Researcher: The target is the putative NAD(P)H nitroreductase YodC from Pseudomonadota.

Target sequence: MSAIAEVIKSRISANSYDTERSLTDAQVAELVNLATHAPSAFNLQNWKFLAVRSTEAKARLLPLAFGQQKVTDAAVTFIVCGTLNPHVTLPAALKPTLDAGIIDQSIYDMWVGAAQGMYQENAQLQRDEAIRSGSLAAMTLMLAAKGQGLVSTPMIGFDQSAVAKEFGLSDEEVPVMLITVGYPGAANWPQKPRKAVNDVLQFV

Starting minibinder: MITLEELAEAADMTPEELKEFFDLLGIDSFDSIYEIMRKLSRIALAAAKGKYDETGVDSETAEKAVEVMQRLSEKFGEMFSY

A model of the two together, with the target as the first chain:
Amino acid sequence: MSAIAEVIKSRISANSYDTERSLTDAQVAELVNLATHAPSAFNLQNWKFLAVRSTEAKARLLPLAFGQQKVTDAAVTFIVCGTLNPHVTLPAALKPTLDAGIIDQSIYDMWVGAAQGMYQENAQLQRDEAIRSGSLAAMTLMLAAKGQGLVSTPMIGFDQSAVAKEFGLSDEEVPVMLITVGYPGAANWPQKPRKAVNDVLQFV
Amino acid sequence: MITLEELAEAADMTPEELKEFFDLLGIDSFDSIYEIMRKLSRIALAAAKGKYDETGVDSETAEKAVEVMQRLSEKFGEMFSY
């Protein structure tokens, strides 16, 4: 079994964290560095991460995460966001791919135009893309954390609009999920069982 | 499904006491644990900031809401994680 398959099959959603161990700025930055290697449509990279670490910031997040103690017990809680207006940001995001010679000017212009046509005046697709990109980066972050001997927990139980307001997110920054990250505590559940492949796979 | 009795037990209240308390907070339905927690969380944030006048209730009631939120989270909070 490959090292990647082992990480995928062994990652858990942690119930408890070792509150005596923290992460350095360099460790937090490296988790985000690895997470940003996730794919995104057009290479938009339309994601943003807030690393909630200070006692004061955790105290403000805790009630908005429905009082879930993991928010404070973890070494860091990430607010993972996707960003809207991908057609506006794409020219700058894609420019380095052009400059590196990976695509030529005609491909660059075609992709920028396609993104304009797809997303302009299409709020639903813009939101879908923000959530998709943020979720891909979030999953990559959790796998990176596992690969570094850490555990993580993605969370749905939070007030999205209240979090956005409390932490000064713009109207274009969509909170996708919270991710707690830290060293494992004593009493973590094993990975929950998965459906059989035949229940979720159909060849066509 | 989480019943009123289960919510009340977790909150360390009788079902009648919990109904009266939620009514005081403007929580009209027990059908969604998510919506109950959202409403409690807004009060809890205001209380954490010392802004009790923004809660719509007196400070003693707001602090009880914080306690109830914490107790419900301890009992049911794992459902809110992936």
């Amino acid at each position: 079994m490959s090292a990647i398959a082992e990480v995928i099959k062994s990652r858990i959603s942690a119930n408890s964290y070792d509150t005596e161990r923290s992460l350095t700025d360099a460790q937090v930055a490296e988790l985000v560095n690895l997470a940003t290697h996730a794919p995104s449509a057009f290479n938009l990279q339309n994601w943003k991460f807030l690393a909630v670490r200070s006692t004061e910031a955790k105290a403000r997040l805790l009630p908005l995460a429905f009082g879930q103690q993991k928010v404070t017990d973890a070494a860091v809680t990430f607010i993972v966001c996707g960003t809207l207006n991908p057609h506006v940001t794409l020219p700058a995001a894609l420019k380095p791919t052009l400059d590196a010679g990976i695509i030529d000017q005609s491909i660059y212009d075609m992709w920028v135009g396609a993104a304009q046509g797809m997303y302009q005046e299409n709020a639903q697709l813009q939101r879908d893309e923000a959530i998709r990109s943020g979720s891909l980066a979030a999953m990559t972050l959790m796998l990176a954390a596992k690969g570094q001997g850490l555990v993580s927990t993605p969370m749905i139980g939070f007030d999205q609009s209240a979090v956005a307001k409390e932490f000064g997110l713009s109207d274009e920054e969509v909170p996708v999920m919270l991710i707690t990250v830290g060293y494992p505590g004593a009493a973590n559940w094993p990975q929950k069982p998965r459906k059989a492949v035949n229940d979720v796979l159909q060849f066509v | 499904m989480i019943t009123l009795e289960e919510l009340a037990e977790a909150a360390d209240m009788t079902p009648e006491e919990l109904k009266e308390f939620f009514d005081l907070l403007g929580i009209d339905s027990f059908d969604s644990i998510y919506e109950i927690m959202r409403k409690l969380s807004r009060i809890a944030l205001a209380a954490a900031k010392g802004k009790y006048d923004e809660t719509g209730v007196d400070s003693e009631t707001a602090e009880k809401a914080v306690e109830v939120m914490q107790r419900l989270s301890e009992k049911f909070g794992e459902m809110f994680s992936y």

All structures and binding outcomes discussed here are computed predictions, not measurements.

The first variant has Y34H and R42K in binder helix 3 and F80T in helix 4. What happens?

Modeller: Binder Tyr34 and Phe80 rest against target Phe66, and Tyr34 hydrogen-bonds to the target's Phe158 backbone. Binder Arg42 bonds with target Asp159 and Ser161. Predicted affinity is far lower than for the starting design, which remains our reference. His34 keeps Phe66 but loses the backbone bond, Lys42 holds only Asp159, and Thr80 trades Phe66 for a hydrogen bond to target Gln68. Any of these losses could contribute.

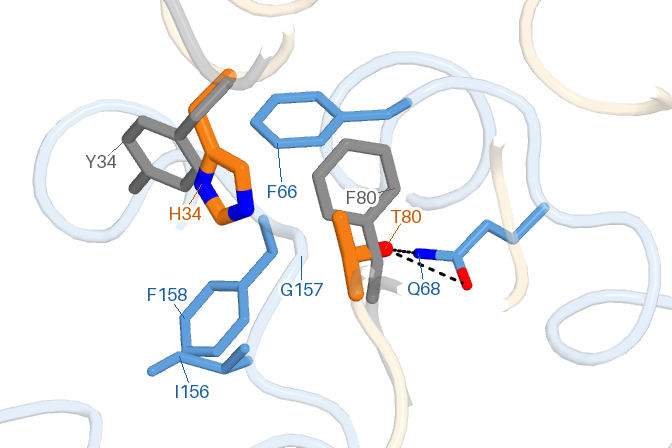
F80T and Y34H are shown near target Phe66, Gln68 and Phe158, with old side chains gray, new ones orange and target residues blue. Each close-up shows one of several predicted models, with close polar atoms joined by dashes; some don't hold up in repeat predictions, and the text doesn't count them.

Researcher: What about R42Q with F80L, replacing the same partners of target Asp159 and Phe66?

Modeller: This variant is predicted to bind more weakly. Gln42 hardly reaches Asp159, and binder Arg38 loses its salt bridge there too. Leu80 preserves the backbone hydrogen bonds to target Ile156 and Gly157 but leaves Phe66. Lost charge pairing and lost aromatic packing are both plausible causes.

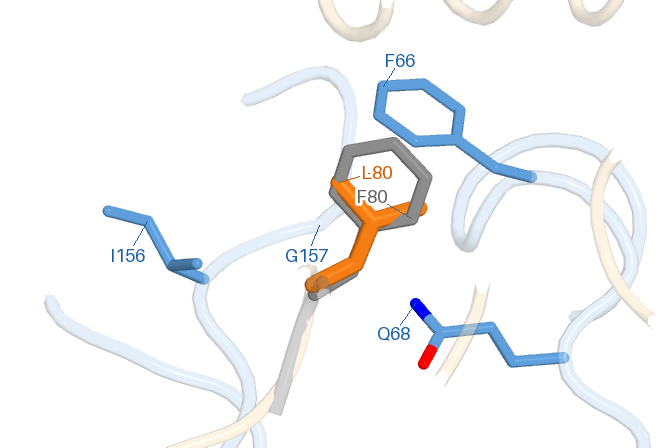
F80L is shown with target Phe66, Gln68, Ile156 and Gly157.

Researcher: And R38H, R42K and Y82K?

Modeller: Both binder arginines pair with target Asp159, while Tyr82, in the binder's tail, lies against target Pro154, Met155 and Ile156. The combination is computed to be unfavorable. Lys42 keeps its salt bridge, but His38 makes a hydrogen bond instead. Lys82 retains the backbone bonds yet loses Met155, and binder Tyr34 loses its bond to target Phe158. A flexible lysine probably covers this nonpolar patch less well than a ring.

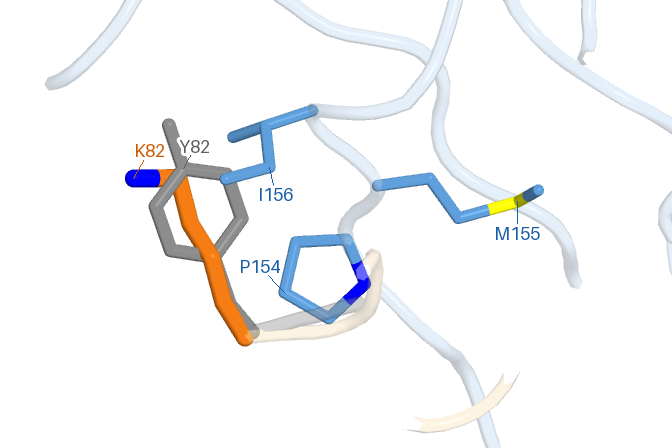
Y82K is shown beside target Pro154, Met155 and Ile156.

Researcher: How do E78R in helix 4 and S81K in the tail fare?

Modeller: Binder Glu78 forms a salt bridge with target Lys70, hydrogen-bonds to Asn15 and touches Trp189. Binder Ser81 hydrogen-bonds to target Gln68 and Lys70. Predicted affinity is lower. Those polar bonds disappear, and although Lys81 reaches the target's Ser13 backbone, it lies near target Lys70 and Lys192. Extra positive charge probably suits this lysine-lined area poorly.

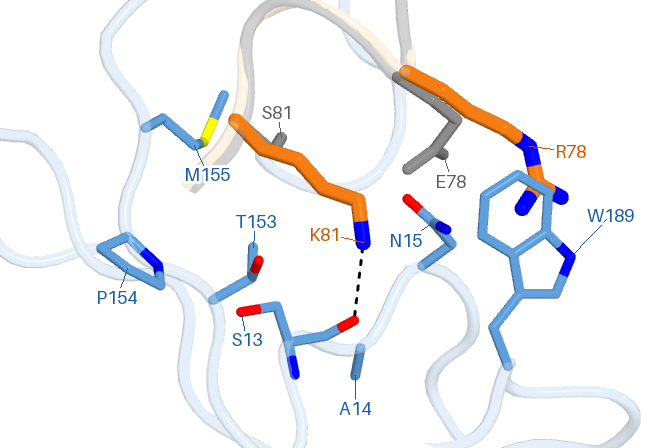
S81K and E78R are shown with target Ser13, Asn15, Met155 and Trp189.

Researcher: What do S41W and E78Y do?

Modeller: Binder Ser41, in helix 3, sits against target Phe66, and Glu78 supplies the bridge to target Lys70. The variant is predicted to bind far more weakly. No reliable binding arrangement emerges, so its contacts cannot be described. Tryptophan may be too large for the space, though its effect cannot be separated from losing the glutamate.

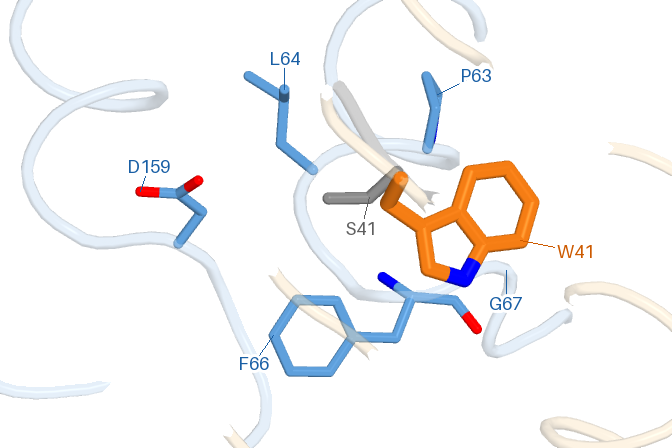
S41W is shown near target Pro63, Leu64, Phe66 and Gly67.

Researcher: Take L45V with F80I. In helix 3, binder Leu45 nestles against target Arg60, Pro63 and Leu64, while Phe80 meets target Phe66.

Modeller: The pair is computed to be unfavorable. The shorter Val45 misses Arg60, while Ile80 still reaches Phe66 and adds target Gln68. Binder Ser41 gains a bond to the Pro63 backbone, but Arg38 loses its salt bridge. Staying hydrophobic seems insufficient, so reach and shape may matter too.

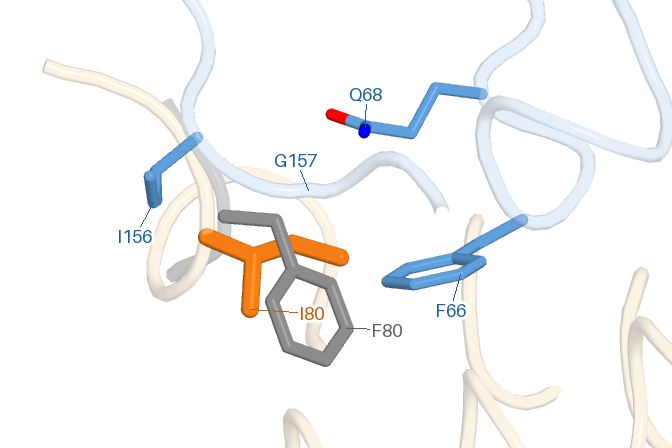
F80I is shown among target Phe66, Gln68, Ile156 and Gly157.

Researcher: What about A44F in helix 3, with G77Y and E78F in helix 4?

Modeller: Binder Ala44 and Gly77 only graze target Pro63 and Gln68, respectively, whereas Glu78 bonds to target Asn15 and Lys70. Predicted affinity is lower. The new rings lie against target Pro63, Asn15 and Trp189, but the glutamate's bonds vanish, and binder Arg42, Leu45 and Met69 each shed contact. The added bulk apparently fails to repay those losses.

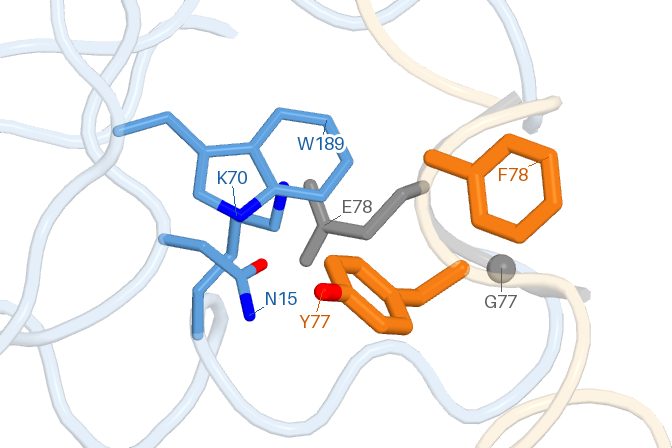
E78F and G77Y are shown with target Asn15, Lys70 and Trp189.

Researcher: And R38D with S73G?

Modeller: Binder Arg38 leans on target Phe66 and pairs with Asp159. Ser73, in binder helix 4, hydrogen-bonds to the target backbone from Phe66 to Gln68. This variant is predicted to bind much more weakly. Asp38 leaves Phe66 and puts negative charge beside Asp159, Gly73 lacks serine's bonds, and binder Leu45 slips off target Arg60. Repulsion and lost packing may combine, but neither swap is isolated.

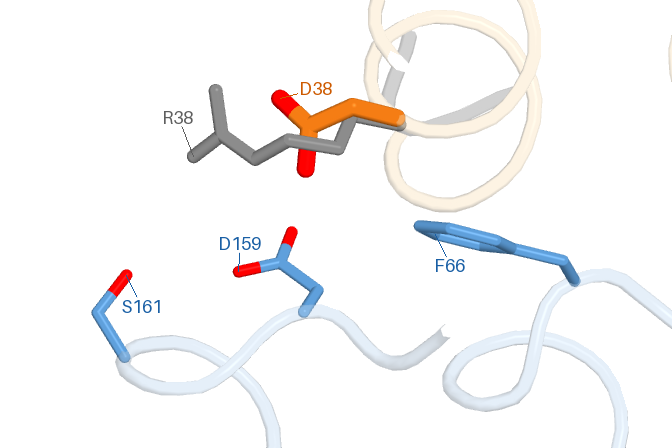
R38D is shown beside target Phe66, Asp159 and Ser161.

Researcher: How about L45Q, K49E and S73D?

Modeller: Binder Leu45 covers the patch around target Leu64, Lys49, a turn along helix 3, pairs with target Glu166, and Ser73 bonds to the target backbone. Together the swaps are computed to be unfavorable. Gln45 gains a hydrogen bond to Glu166, but Glu49 now faces that same acid, and Asp73 merely touches target Gln68. Turning attraction into repulsion is probably part of the cost.

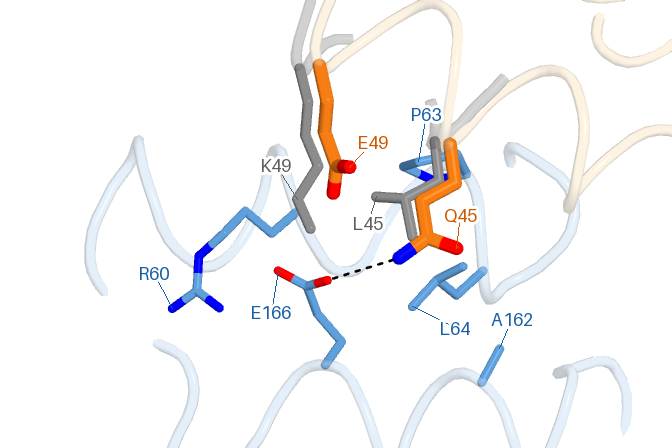
L45Q and K49E are shown with target Arg60, Pro63, Leu64 and Glu166.

Researcher: Suppose L45Q comes with M69S and E78D instead.

Modeller: Binder Met69, in helix 4, touches target Pro63 and Phe66, while Leu45 reaches target Arg60 and Glu78 bonds to target Asn15 and Lys70. Predicted affinity is lower. Gln45 again exchanges Arg60 for target Glu166, Ser69 only skims Phe66, and Asp78 keeps Lys70 but loses Asn15. Several small losses may add up.

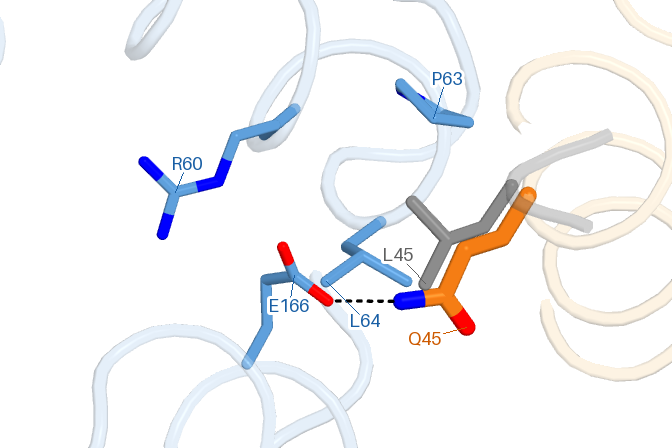
L45Q is shown near target Arg60, Pro63, Leu64 and Glu166.

Researcher: What of L45I and S73E, changing the leucine by target Arg60 and the serine bonded to the backbone around target Gly67?

Modeller: That variant is predicted to bind more weakly. Ile45 holds target Pro63 and Leu64 but misses Arg60, as valine and glutamine do. Glu73 rests on target Gly67 and Gln68 without serine's bonds. Leucine's shape may fit better, and glutamate may crowd the target loop.

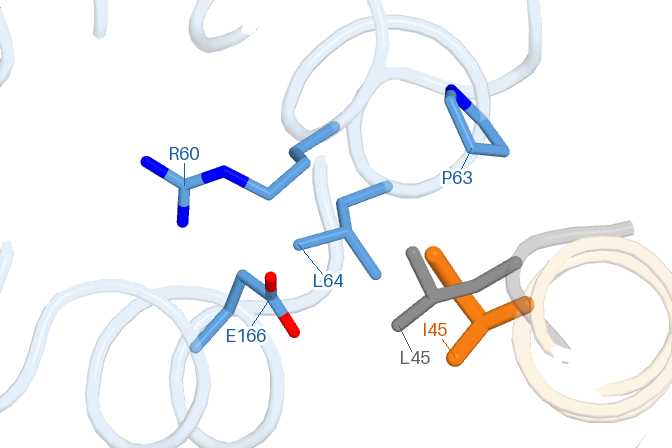
L45I is shown against target Arg60, Pro63, Leu64 and Glu166.

Researcher: And A44P, S73A and Y82D?

Modeller: Binder Ala44 brushes target Pro63, Ser73 bonds to that loop, and Tyr82 covers target Pro154 through Ile156. The set is computed to be unfavorable. Pro44 meets Pro63, Ala73 loses serine's bonds, and Asp82 gains a backbone bond to target Lys192 while leaving Met155 and Ile156. Helix 3 picks up contacts, but binder Arg42 loses its bonds and Glu78 releases target Asn15. Proline may distort the helix, and losing the ring could also matter.

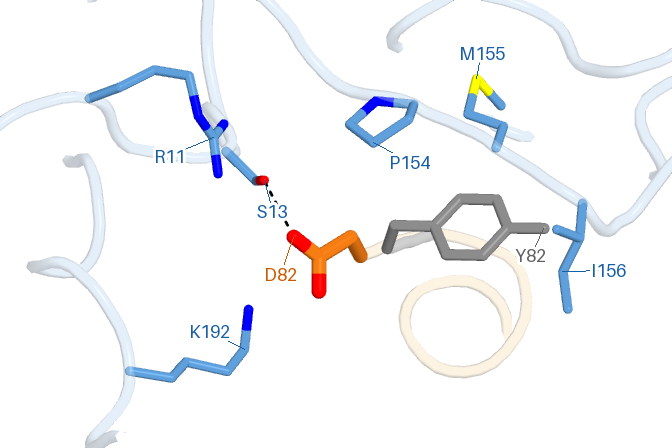
Y82D is shown with target Ser13, Pro154, Met155, Ile156 and Lys192.

Researcher: How do S41G, M69V and E74D fare?

Modeller: Binder Ser41 and Met69 both touch target Phe66, with Met69 also on Pro63. Glu74, in binder helix 4, has no lasting target contact. Predicted affinity is higher, and all three swaps enter the new reference. Gly41 and Val69 only brush the target, Asp74 stays unengaged, and binder Gln70 gains a hydrogen bond to the target's Gly67 backbone. Smaller side chains might let the helices settle better, but the contacts do not clearly explain the gain.

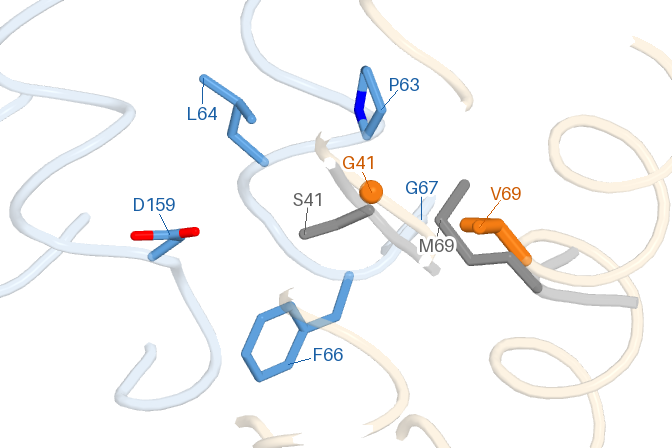
M69V and S41G are shown near target Pro63, Leu64, Phe66 and Gly67.

Researcher: On that reference, what do S73G and S81T do?

Modeller: Binder Ser73 bonds to the backbone around target Gly67, and Ser81 to target Gln68 and Lys70. The variant is predicted to bind more tightly and becomes the reference, keeping both swaps. The serines' bonds go, as does the new Gln70 bond, while Thr81 settles against target Thr153. Threonine's extra methyl may supply useful packing. S73G also appears in the unfavorable pairing with R38D, so its own contribution is unclear.

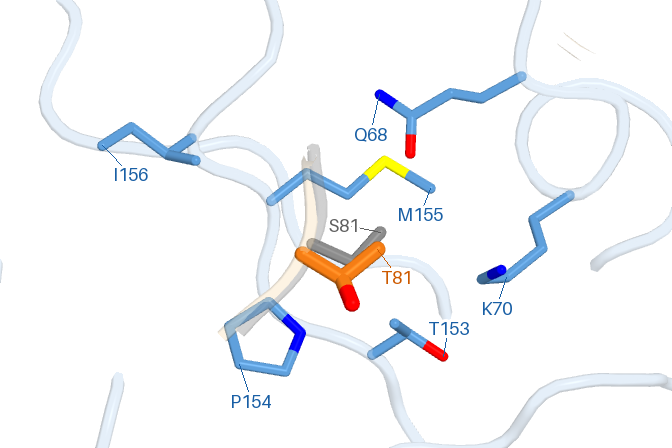
S81T is shown among target Gln68, Lys70, Thr153 and Met155.

Researcher: What about D31G and R38E?

Modeller: Asp31, in a binder loop, has no persistent target partner, while Arg38 touches target Phe66 and bridges to Asp159. Predicted affinity is essentially unchanged, so the reference stays. Glu38 brings like charge near Asp159 but, unlike aspartate earlier, keeps packing against both residues. Binder Tyr34 trades its bond to target Phe158 for contact with Ile156. Length may matter more than charge at position 38, although D31G or the changed reference could mask a penalty.

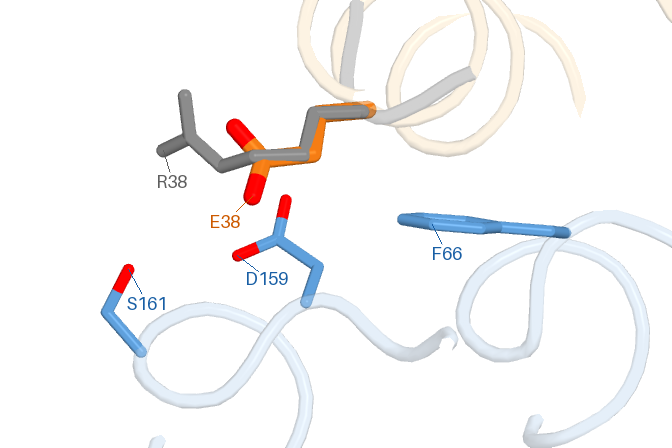
R38E is shown beside target Phe66, Asp159 and Ser161.

Researcher: And Y34F, G41R and G73A?

Modeller: Binder Tyr34 touches target Phe66 and bonds to the Phe158 backbone, while the two glycines skim the target between Pro63 and Gly67. Predicted affinity is far lower, and the reference stands. The binder has no dependable placement from which to read contacts. Phe34 lacks tyrosine's hydroxyl, and Arg41, like tryptophan earlier, may be too bulky, but no single swap can be blamed.

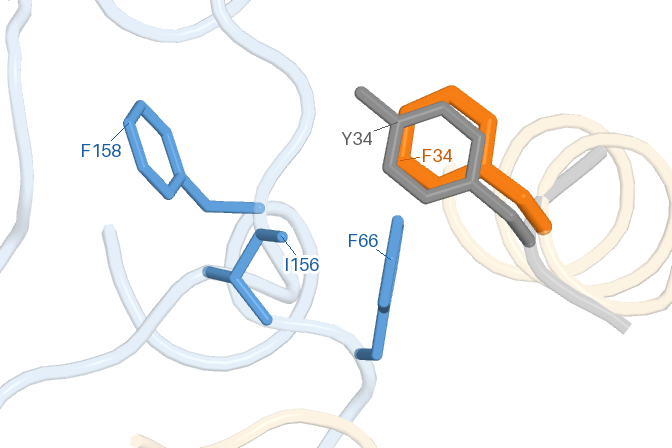
Y34F is shown with target Phe66, Ile156 and Phe158.

Researcher: Which design is best overall?

Modeller: The one carrying S41G, M69V, S73G, E74D and S81T. It is predicted to bind far more tightly than the start, with a confidently modelled interface.

Final sequence: MITLEELAEAADMTPEELKEFFDLLGIDSFDSIYEIMRKLGRIALAAAKGKYDETGVDSETAEKAVEVVQRLGDKFGEMFTY

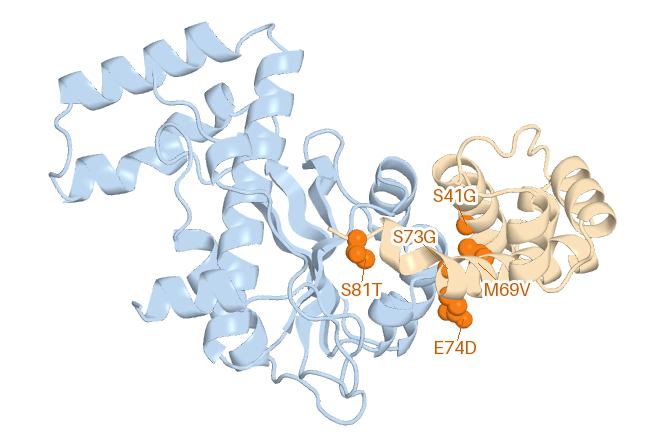
The whole final complex is shown with the target pale blue, the binder pale orange and side chains that differ from the start as orange spheres.

Researcher: What does this target want from a binder?

Modeller: The predictions favor surrounding target Phe66 with binder Tyr34, Met37, Phe80 and a long side chain at 38, with Leu45 on the neighboring target helix. They favor complementary charges: binder Arg42 for target Asp159, Lys49 for target Glu166, and Glu78 for target Lys70. At the binder's end, Phe80 and Tyr82 combine backbone hydrogen bonds with ring packing, and Thr81 meets target Thr153. The best design also has small residues at 41, 69 and 73.

The predictions disfavor bulk at binder position 41, acids at 49 or 73, positive charge at 78 and 81, and removing the rings at 80 or 82. Because every variant combines swaps, these preferences are inferences about each position.